# Editing a nanobody against NPC2

The target is mammalian NPC intracellular cholesterol transporter 2 (NPC2), which helps move cholesterol out of lysosomes. Its site combines strands and loops, and the binder is a 123-residue nanobody.

Target sequence: MHKGQSYSVNVTFTSSTQSQSSKAVVHGIVMGVAIPFPIPEPDGCKSGISCPIEKDKTYSYLNKLPVKSEYPSIKLVVEWELKDDNDQRLFCWQIPVQIES

Starting nanobody: QVQLVESGGGLVQAGGSLRLSCAASESISSFYLMGWFRQAPGPEREFVATIRMSDGSTYYRNSVKGRFTISRDNAKNTVYLQMNNMKPEDTAVYYCAAQRILRPGSFNLVVYWGQGTQVTVSS

Predicted starting complex, target first:
């Protein structure tokens, strides 16, 4: 991944619960420790998901990760979580990446 | 067997300074990444600072930028954390860590941890 570029993220998941909202939280995992990677649009309901989310229904989450210049230029794991109304995970994906200048 | 030994922890008043040292049993130039992490009472370690060993580029947790500086001395096999203008929220056990890539171009990584050194900032 190169700084200054945005990379498309597409996650298909089936919800185990009903939820009025969804919120994405992204971290970079460095040496097993999470570092916050804020994204411009954390609202999953604006990211390809028609809210309210229904139990046992399949959704496609679509977003982009902008690779910011302040991120460390190293190998790390991007952890992408989508959370429901009760702060429970709808999905959690981990993606090993190399951030480059 | 890689060993990392932290030193320089202790008690300091708010606004004070401490310098932590992390002595490695092997050449620090052989690691991919070294860094400092900390754990206050609670379940999770938090990131403080890293230095990439290939070029010395650094990265800091936002709450310590401008106050803490990570540096290295390859001749002494030591990485440092200079902590200035310390605050009570900096109170924690500080850990040194080092990461090695087992295969070039892969994500086969191994991490080594030190034993930790206590830092206490009184108000």
């Amino acid at each position: 991944m190169h700084k200054g570029q945005s990379y498309s993220v597409n996650v298909t998941f089936t919800s185990s619960t009903q939820s009025q909202s969804s919120k994405a939280v992204v971290h970079g995992i460095v040496m097993g420790v999470a570092i916050p990677f804020p994204i411009p649009e954390p609202d999953g309901c604006k990211s390809g998901i028609s809210c309210p989310i229904e139990k046992d229904k399949t959704y496609s989450y679509l977003n982009k990760l902008p690779v910011k210049s302040e991120y460390p230029s190293i190998k790390l794991v991007v952890e992408w979580e989508l959370k429901d109304d009760n702060d429970q995970r709808l999905f959690c994906w981990q993606i090993p990446v190399q951030i480059e200048s | 067997q890689v060993q990392l030994v932290e030193s320089g922890g202790g008690l300091v008043q708010a606004g004070g300074s401490l310098r932590l040292s992390c002595a490695a049993s092997e050449s620090i130039s052989s690691f991919y990444l070294m860094g400092w992490f900390r754990q206050a009472p609670g379940p999770e370690r938090e990131f403080v600072a890293t230095i990439r060993m290939s070029d010395g580029s650094t990265y800091y947790r936002n709450s310590v930028k401008g106050r803490f500086t990570i540096s290295r001395d390859n001749a002494k096999n030591t990485v440092y954390l200079q902590m200035n203008n310390m605050k009570p929220e900096d109170t924690a056990v500080y850990y040194c860590a080092a990461q090695r890539i087992l295969r070039p171009g892969s994500f086969n990584l191994v991490v080594y941890w030190g034993q930790g050194t206590q830092v206490t900032v009184s108000s």

Numbering is sequential along each chain, rather than by an antibody scheme. The target's site includes a hydrophobic patch (V30, M31, V33, I35), a loop from E70 to I74 leading into K75, and a strand from P96 to Q98. All structures and binding outcomes here come from computation, and none is measured. Each candidate makes one edit to the reference, the best nanobody so far.

## 1. T50S

Does the T50S candidate outperform the reference at binding?

No, it is predicted to underperform badly. In CDR2, T50 only grazes target V30, yet with serine the nanobody has no reliable pose. So slight a contact does not explain why losing one methyl group matters.

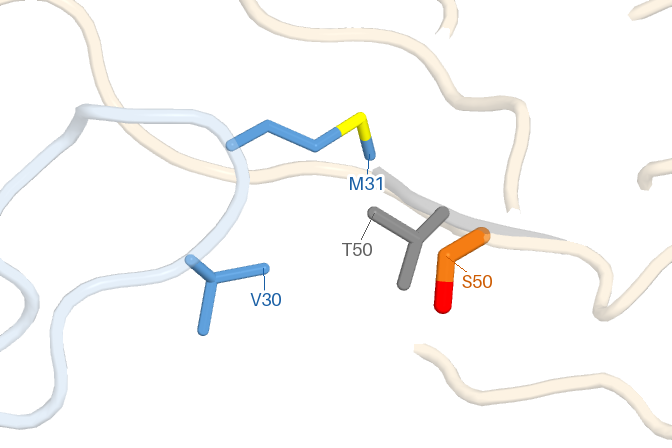
T50S is shown with the old side chain gray, the new one orange, and target V30 and M31 blue. Each close-up shows one of several predicted models, with close polar atoms joined by dashes; only those that persist from model to model count as bonds in the text.

## 2. G35E

Does the G35E candidate bind less or more avidly than the reference?

Far less avidly, by prediction. G35 in CDR1 brushes target M31, and the candidate cannot be placed with confidence. Glutamate probably brings bulk and charge where there is little room.

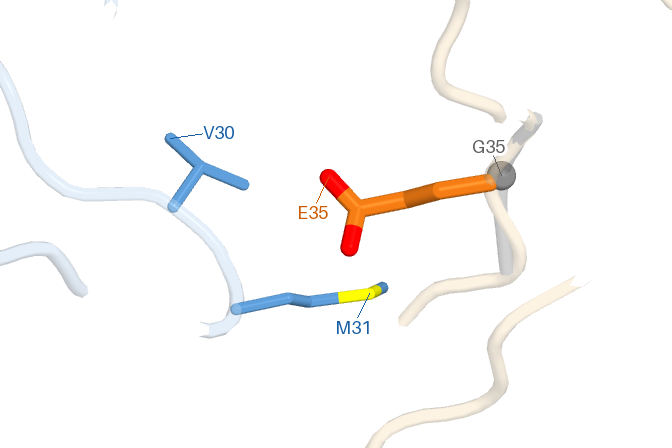
G35E is laid onto the earlier pose, beside target V30 and M31.

## 3. Y59W

What happens to binding when the nanobody carries Y59W?

Predicted binding improves, and this candidate becomes the reference. In CDR2, tyrosine rests against target I35, E70, Y71 and P72, whereas tryptophan covers P72, S73 and I74. The larger ring may fit this stretch of loop more closely.

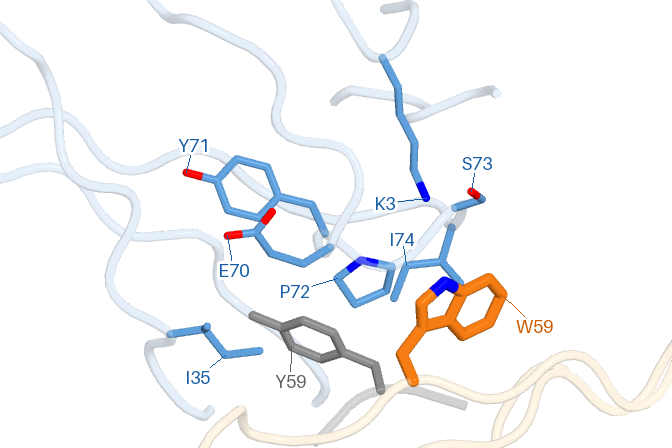
Y59W appears with target K3, I35 and E70 through I74.

## 4. T50F

Does T50F damage binding to the target?

It doesn't; modelled binding is about level, and the reference keeps T50. Threonine now skims target M31, while phenylalanine reaches V30, I35 and P72. The added hydrophobic contact brings no clear gain, perhaps because the rigid ring is awkward to accommodate.

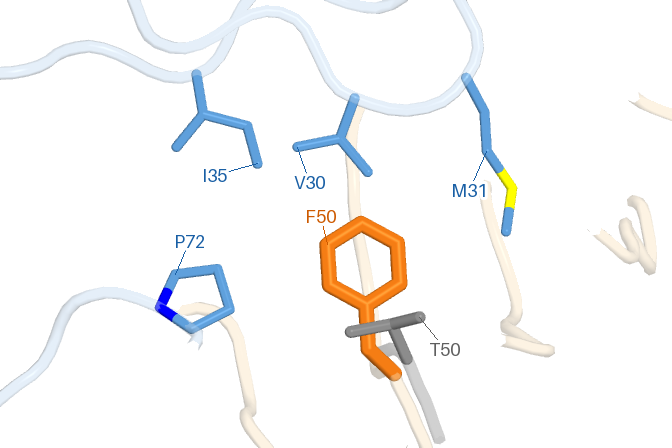
T50F is shown with target V30, M31, I35 and P72.

## 5. F107W

Does the F107W candidate outperform the reference?

No, they are predicted to bind alike, so F107 stays. Either ring at this CDR3 position lies against target K75, P96 and V97, suggesting that phenylalanine already covers the useful surface.

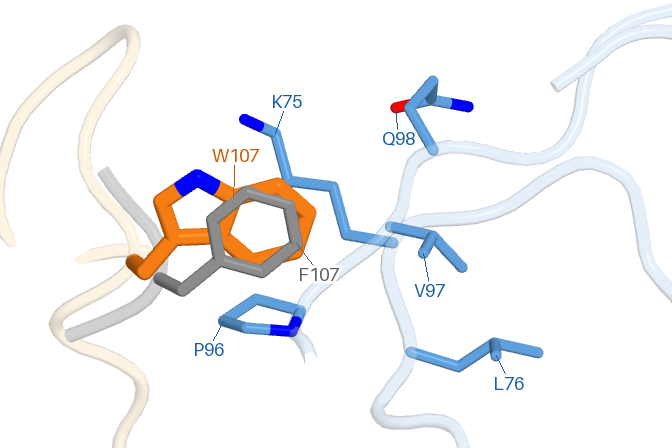
F107W appears with target K75, L76 and P96 through Q98.

## 6. L33M

Is binding less or more avid with L33M?

Much less avid, as computed. Both side chains at this CDR1 position touch target M31 and I74. Elsewhere, binder S106 gains a backbone hydrogen bond to target K75, while binder W59 loses target I74. Leucine's branched shape may support the neighbouring packing, though the contacts hardly explain so large a drop.

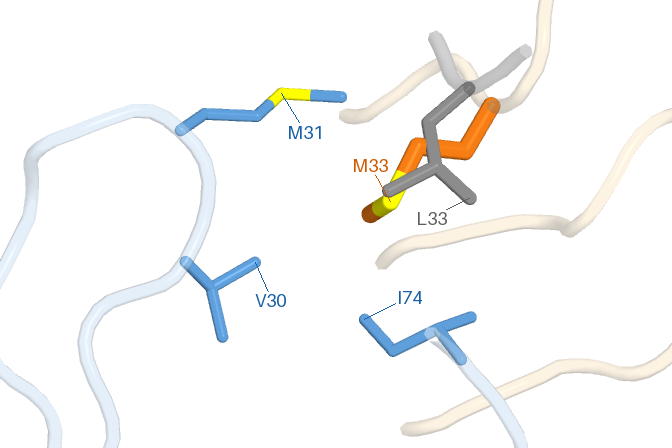
L33M is shown beside target V30, M31 and I74.

## 7. R52S

What happens to binding with R52S?

It is expected to deteriorate sharply. R52 in CDR2 hydrogen-bonds to the backbone of target S73, which serine scarcely reaches. Binder W59 also trades target S73 and I74 for target I35 and F37, so the long arginine may hold CDR2 in register with the loop.

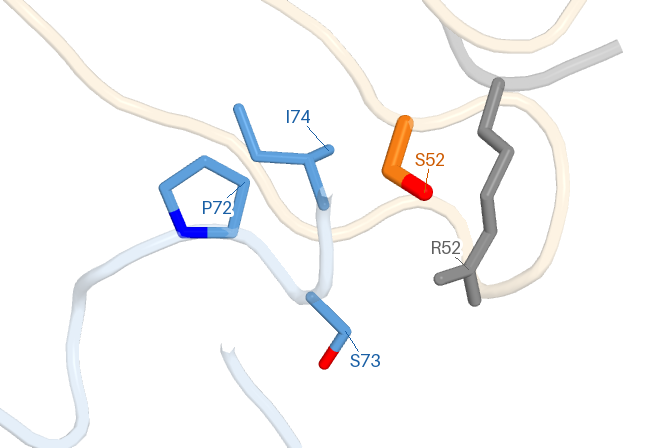
R52S appears beside target P72, S73 and I74.

## 8. Q99L

Does Q99L damage binding?

It does; predicted binding suffers. Q99 in CDR3 leans on target M31. Leucine touches both V30 and M31, but the nanobody adopts a different pose. Glutamine's polar tip may help maintain the original arrangement, even beside a hydrophobic patch.

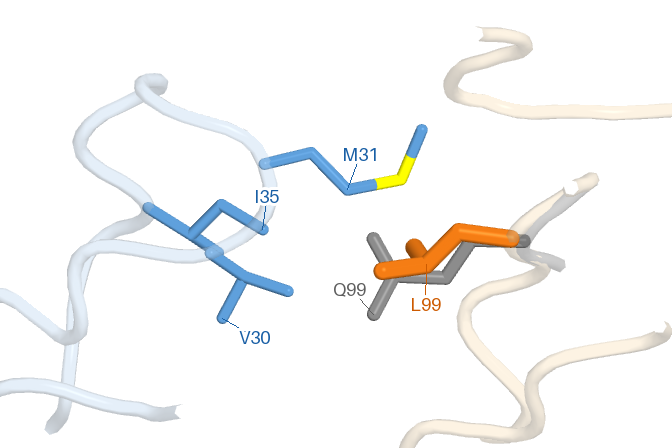
Q99L is shown with target V30, M31 and I35, the old binder laid onto the new pose.

## 9. Y32N

Does the Y32N candidate bind better than the reference?

No, it is modelled as far worse. Y32 in CDR1 lies against target I74 and K75 and hydrogen-bonds to the K75 backbone. Asparagine keeps no stable contact, probably lacking the reach and surface. Binder W59 also leaves target S73 and I74 for I35 and a hydrogen bond to the E70 backbone.

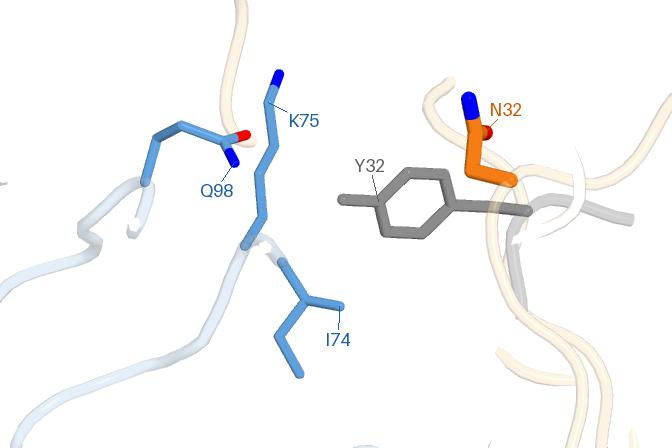
Y32N appears with target I74, K75 and Q98.

## 10. Y32V

Does the Y32V candidate bind less or more avidly?

Far less avidly, the prediction says. Tyrosine's hold on target I74 and K75 gives way to an uncertain pose. Hydrophobic character alone seems insufficient, since valine has neither the broad ring nor the hydroxyl.

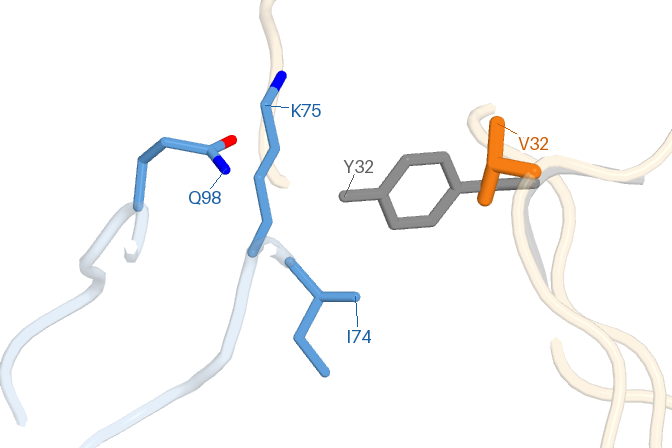
Y32V is shown with target I74, K75 and Q98.

## 11. F107L

What happens when the nanobody carries F107L?

Computed binding deteriorates. Phenylalanine spans target K75, P96 and V97, but leucine retains only P96. Binder Y32 and I101 also stop packing against target K75, suggesting that an aromatic ring here organizes several contacts around the lysine.

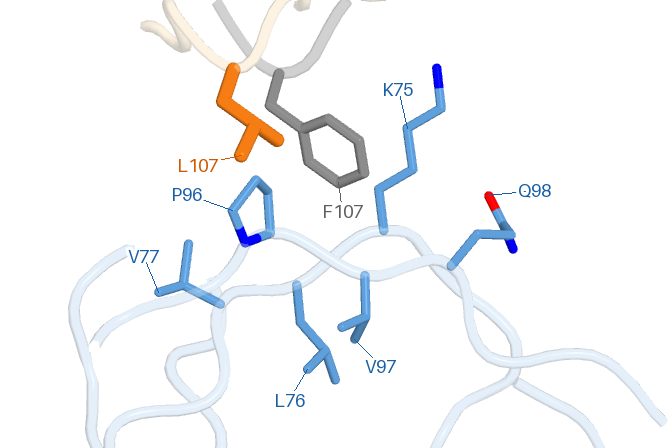
F107L appears with target K75 through V77 and P96 through Q98.

## 12. S106T

Does S106T harm binding?

It doesn't; predicted binding is roughly stable, and the reference keeps S106. Serine and threonine at this CDR3 position both merely brush target K75, so the extra methyl group apparently has little to act on.

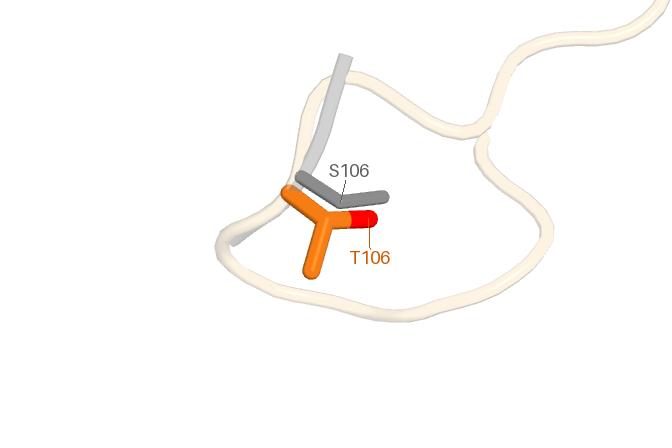
S106T is shown with no target residue near enough to draw.

## 13. Q99A

Does the Q99A candidate outperform the reference?

No, its predicted binding falls far short. Glutamine rests on target M31, whereas alanine hardly reaches it, and the pose changes. Side-chain length probably helps seat the nanobody against this methionine.

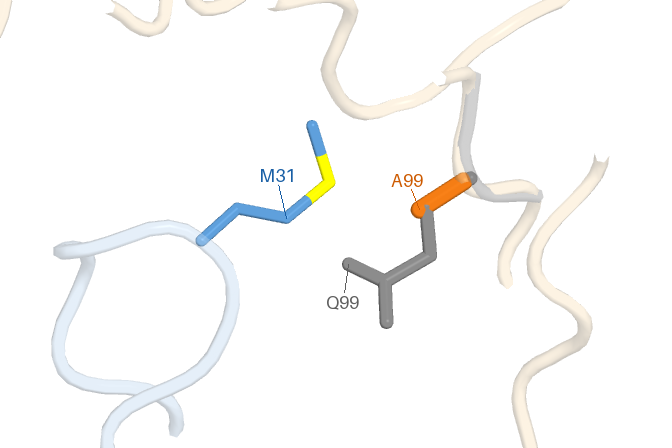
Q99A appears beside target M31, the old binder laid onto the new pose.

## 14. W59D

Is binding less or more avid with W59D?

Less avid, as modelled. Tryptophan covers target P72, S73 and I74. Aspartate keeps P72 and adds a salt bridge to target K3 and a hydrogen bond to the S73 backbone. These polar links, which compete with water, apparently cannot replace the broad ring.

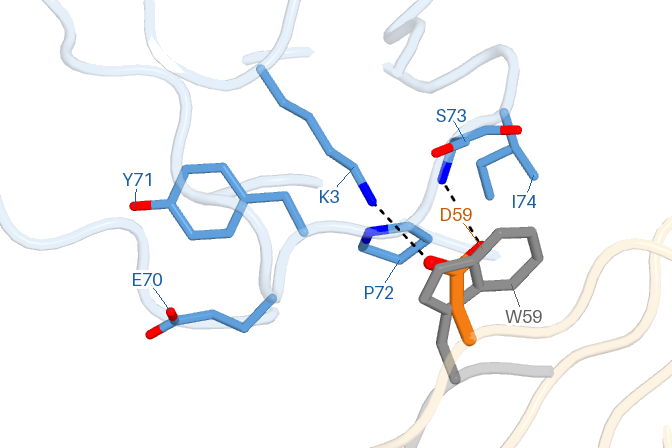
W59D is shown with target K3 and E70 through I74.

## 15. G35I

What becomes of binding with G35I?

It is predicted to deteriorate greatly. Glycine sits just within reach of target M31, and isoleucine leaves no dependable pose. Since a hydrophobic side chain fares as poorly as a charged one, lack of space is the likelier cause.

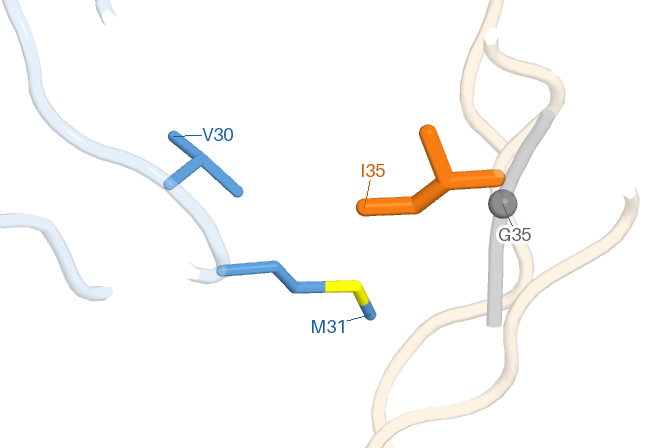
G35I appears beside target V30 and M31.

## 16. Q99E

Does Q99E damage binding?

It doesn't; computed binding holds about steady, and Q99 stays. Glutamate meets target M31 as glutamine does. Taken with the leucine and alanine candidates, this suggests that length and a polar tip matter more than neutrality.

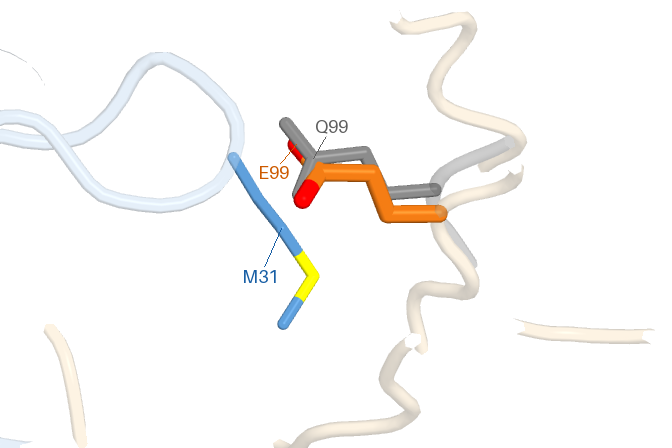
Q99E is shown beside target M31.

## 17. L33F

Does the L33F candidate surpass the reference at binding?

No, it is expected to underperform by a wide margin. Leucine nestles against target M31 and I74, while phenylalanine yields no trustworthy pose. With methionine also disfavored, the position seems to select for shape beyond simple hydrophobicity.

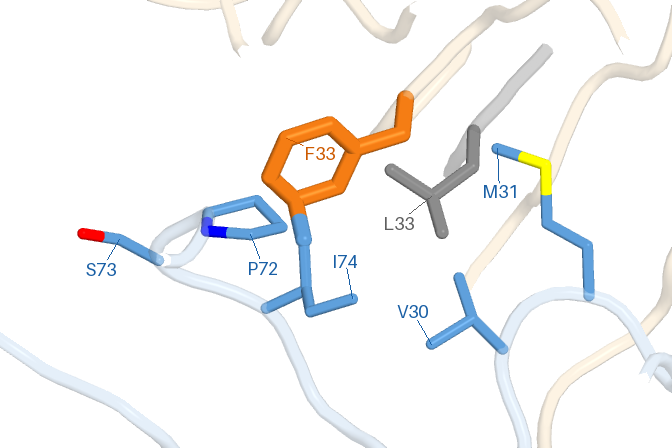
L33F appears with target V30, M31 and P72 through I74.

## 18. T50L

Does the T50L candidate bind less or more avidly than the reference?

More avidly, by prediction, so T50L joins Y59W in the reference. Threonine only grazes target M31, whereas leucine presses against V30 and P72, bridging the hydrophobic patch and the loop. It plausibly fills space that serine and threonine leave empty, and fits more easily than phenylalanine.

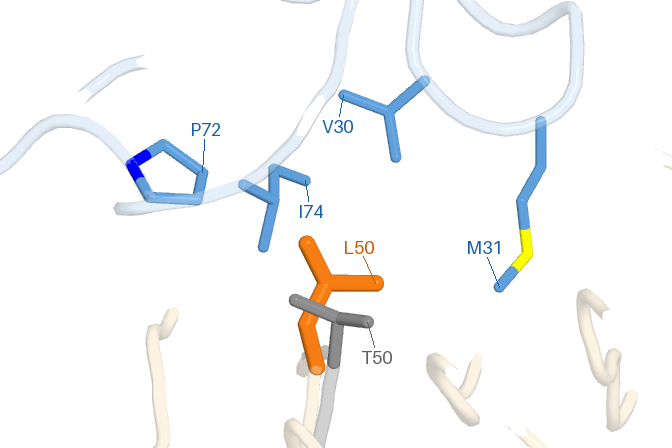
T50L is shown with target V30, M31, P72 and I74.

## 19. W59Y

What happens to binding when W59Y restores the original tyrosine?

Modelled binding deteriorates, so W59 stays. Tyrosine keeps target P72 and S73 and adds a hydrogen bond to the S73 backbone, but loses I74. Tryptophan's wider coverage appears to remain useful alongside binder L50.

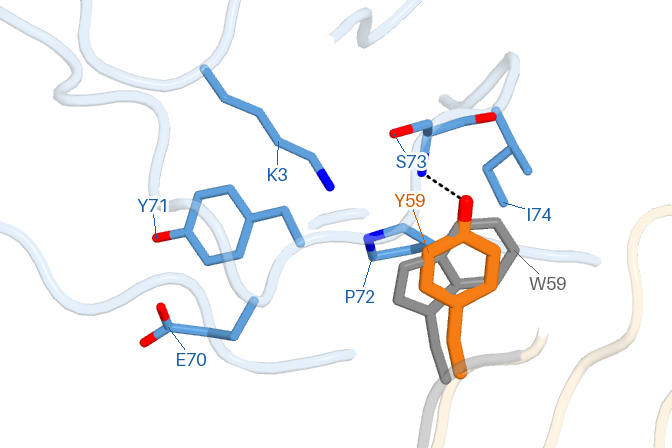
W59Y appears with target K3 and E70 through I74.

## Which design comes out best?

The best design carries T50L and Y59W. It is predicted to bind far better than the starting nanobody, and its interface is modelled with confidence.

Final nanobody: QVQLVESGGGLVQAGGSLRLSCAASESISSFYLMGWFRQAPGPEREFVALIRMSDGSTWYRNSVKGRFTISRDNAKNTVYLQMNNMKPEDTAVYYCAAQRILRPGSFNLVVYWGQGTQVTVSS

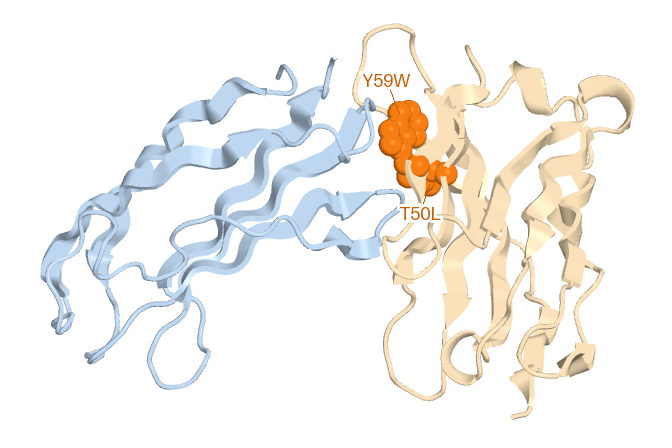
The final complex shows the target in pale blue and the binder in pale orange, with the T50L and Y59W side chains as orange spheres.

## What does this target want from a binder?

The predictions favor closely fitted hydrophobic packing, supported by hydrogen bonds to the target's backbone. Along target P72 to K75, they favor tryptophan at binder position 59, with R52 and Y32 supplying those bonds. Against target K75, P96 and V97, they favor an aromatic ring at binder position 107, either phenylalanine or tryptophan.

Around target V30 and M31, they favor leucine at binder positions 33 and 50, glycine at 35, and glutamine or glutamate at 99. Binder F37, F47, V111 and W113 also cover the hydrophobic patch, and I101 meets target K75, but no edit tests these positions.

The predictions argue against adding bulk at binder position 35, reshaping L33, shortening the side chains at 32, 50, 52 or 99, and giving up the rings at 59 or 107. Extra contacts alone are a poor guide: leucine at 99 touches more of the target and aspartate at 59 gains a salt bridge, yet both weaken predicted binding.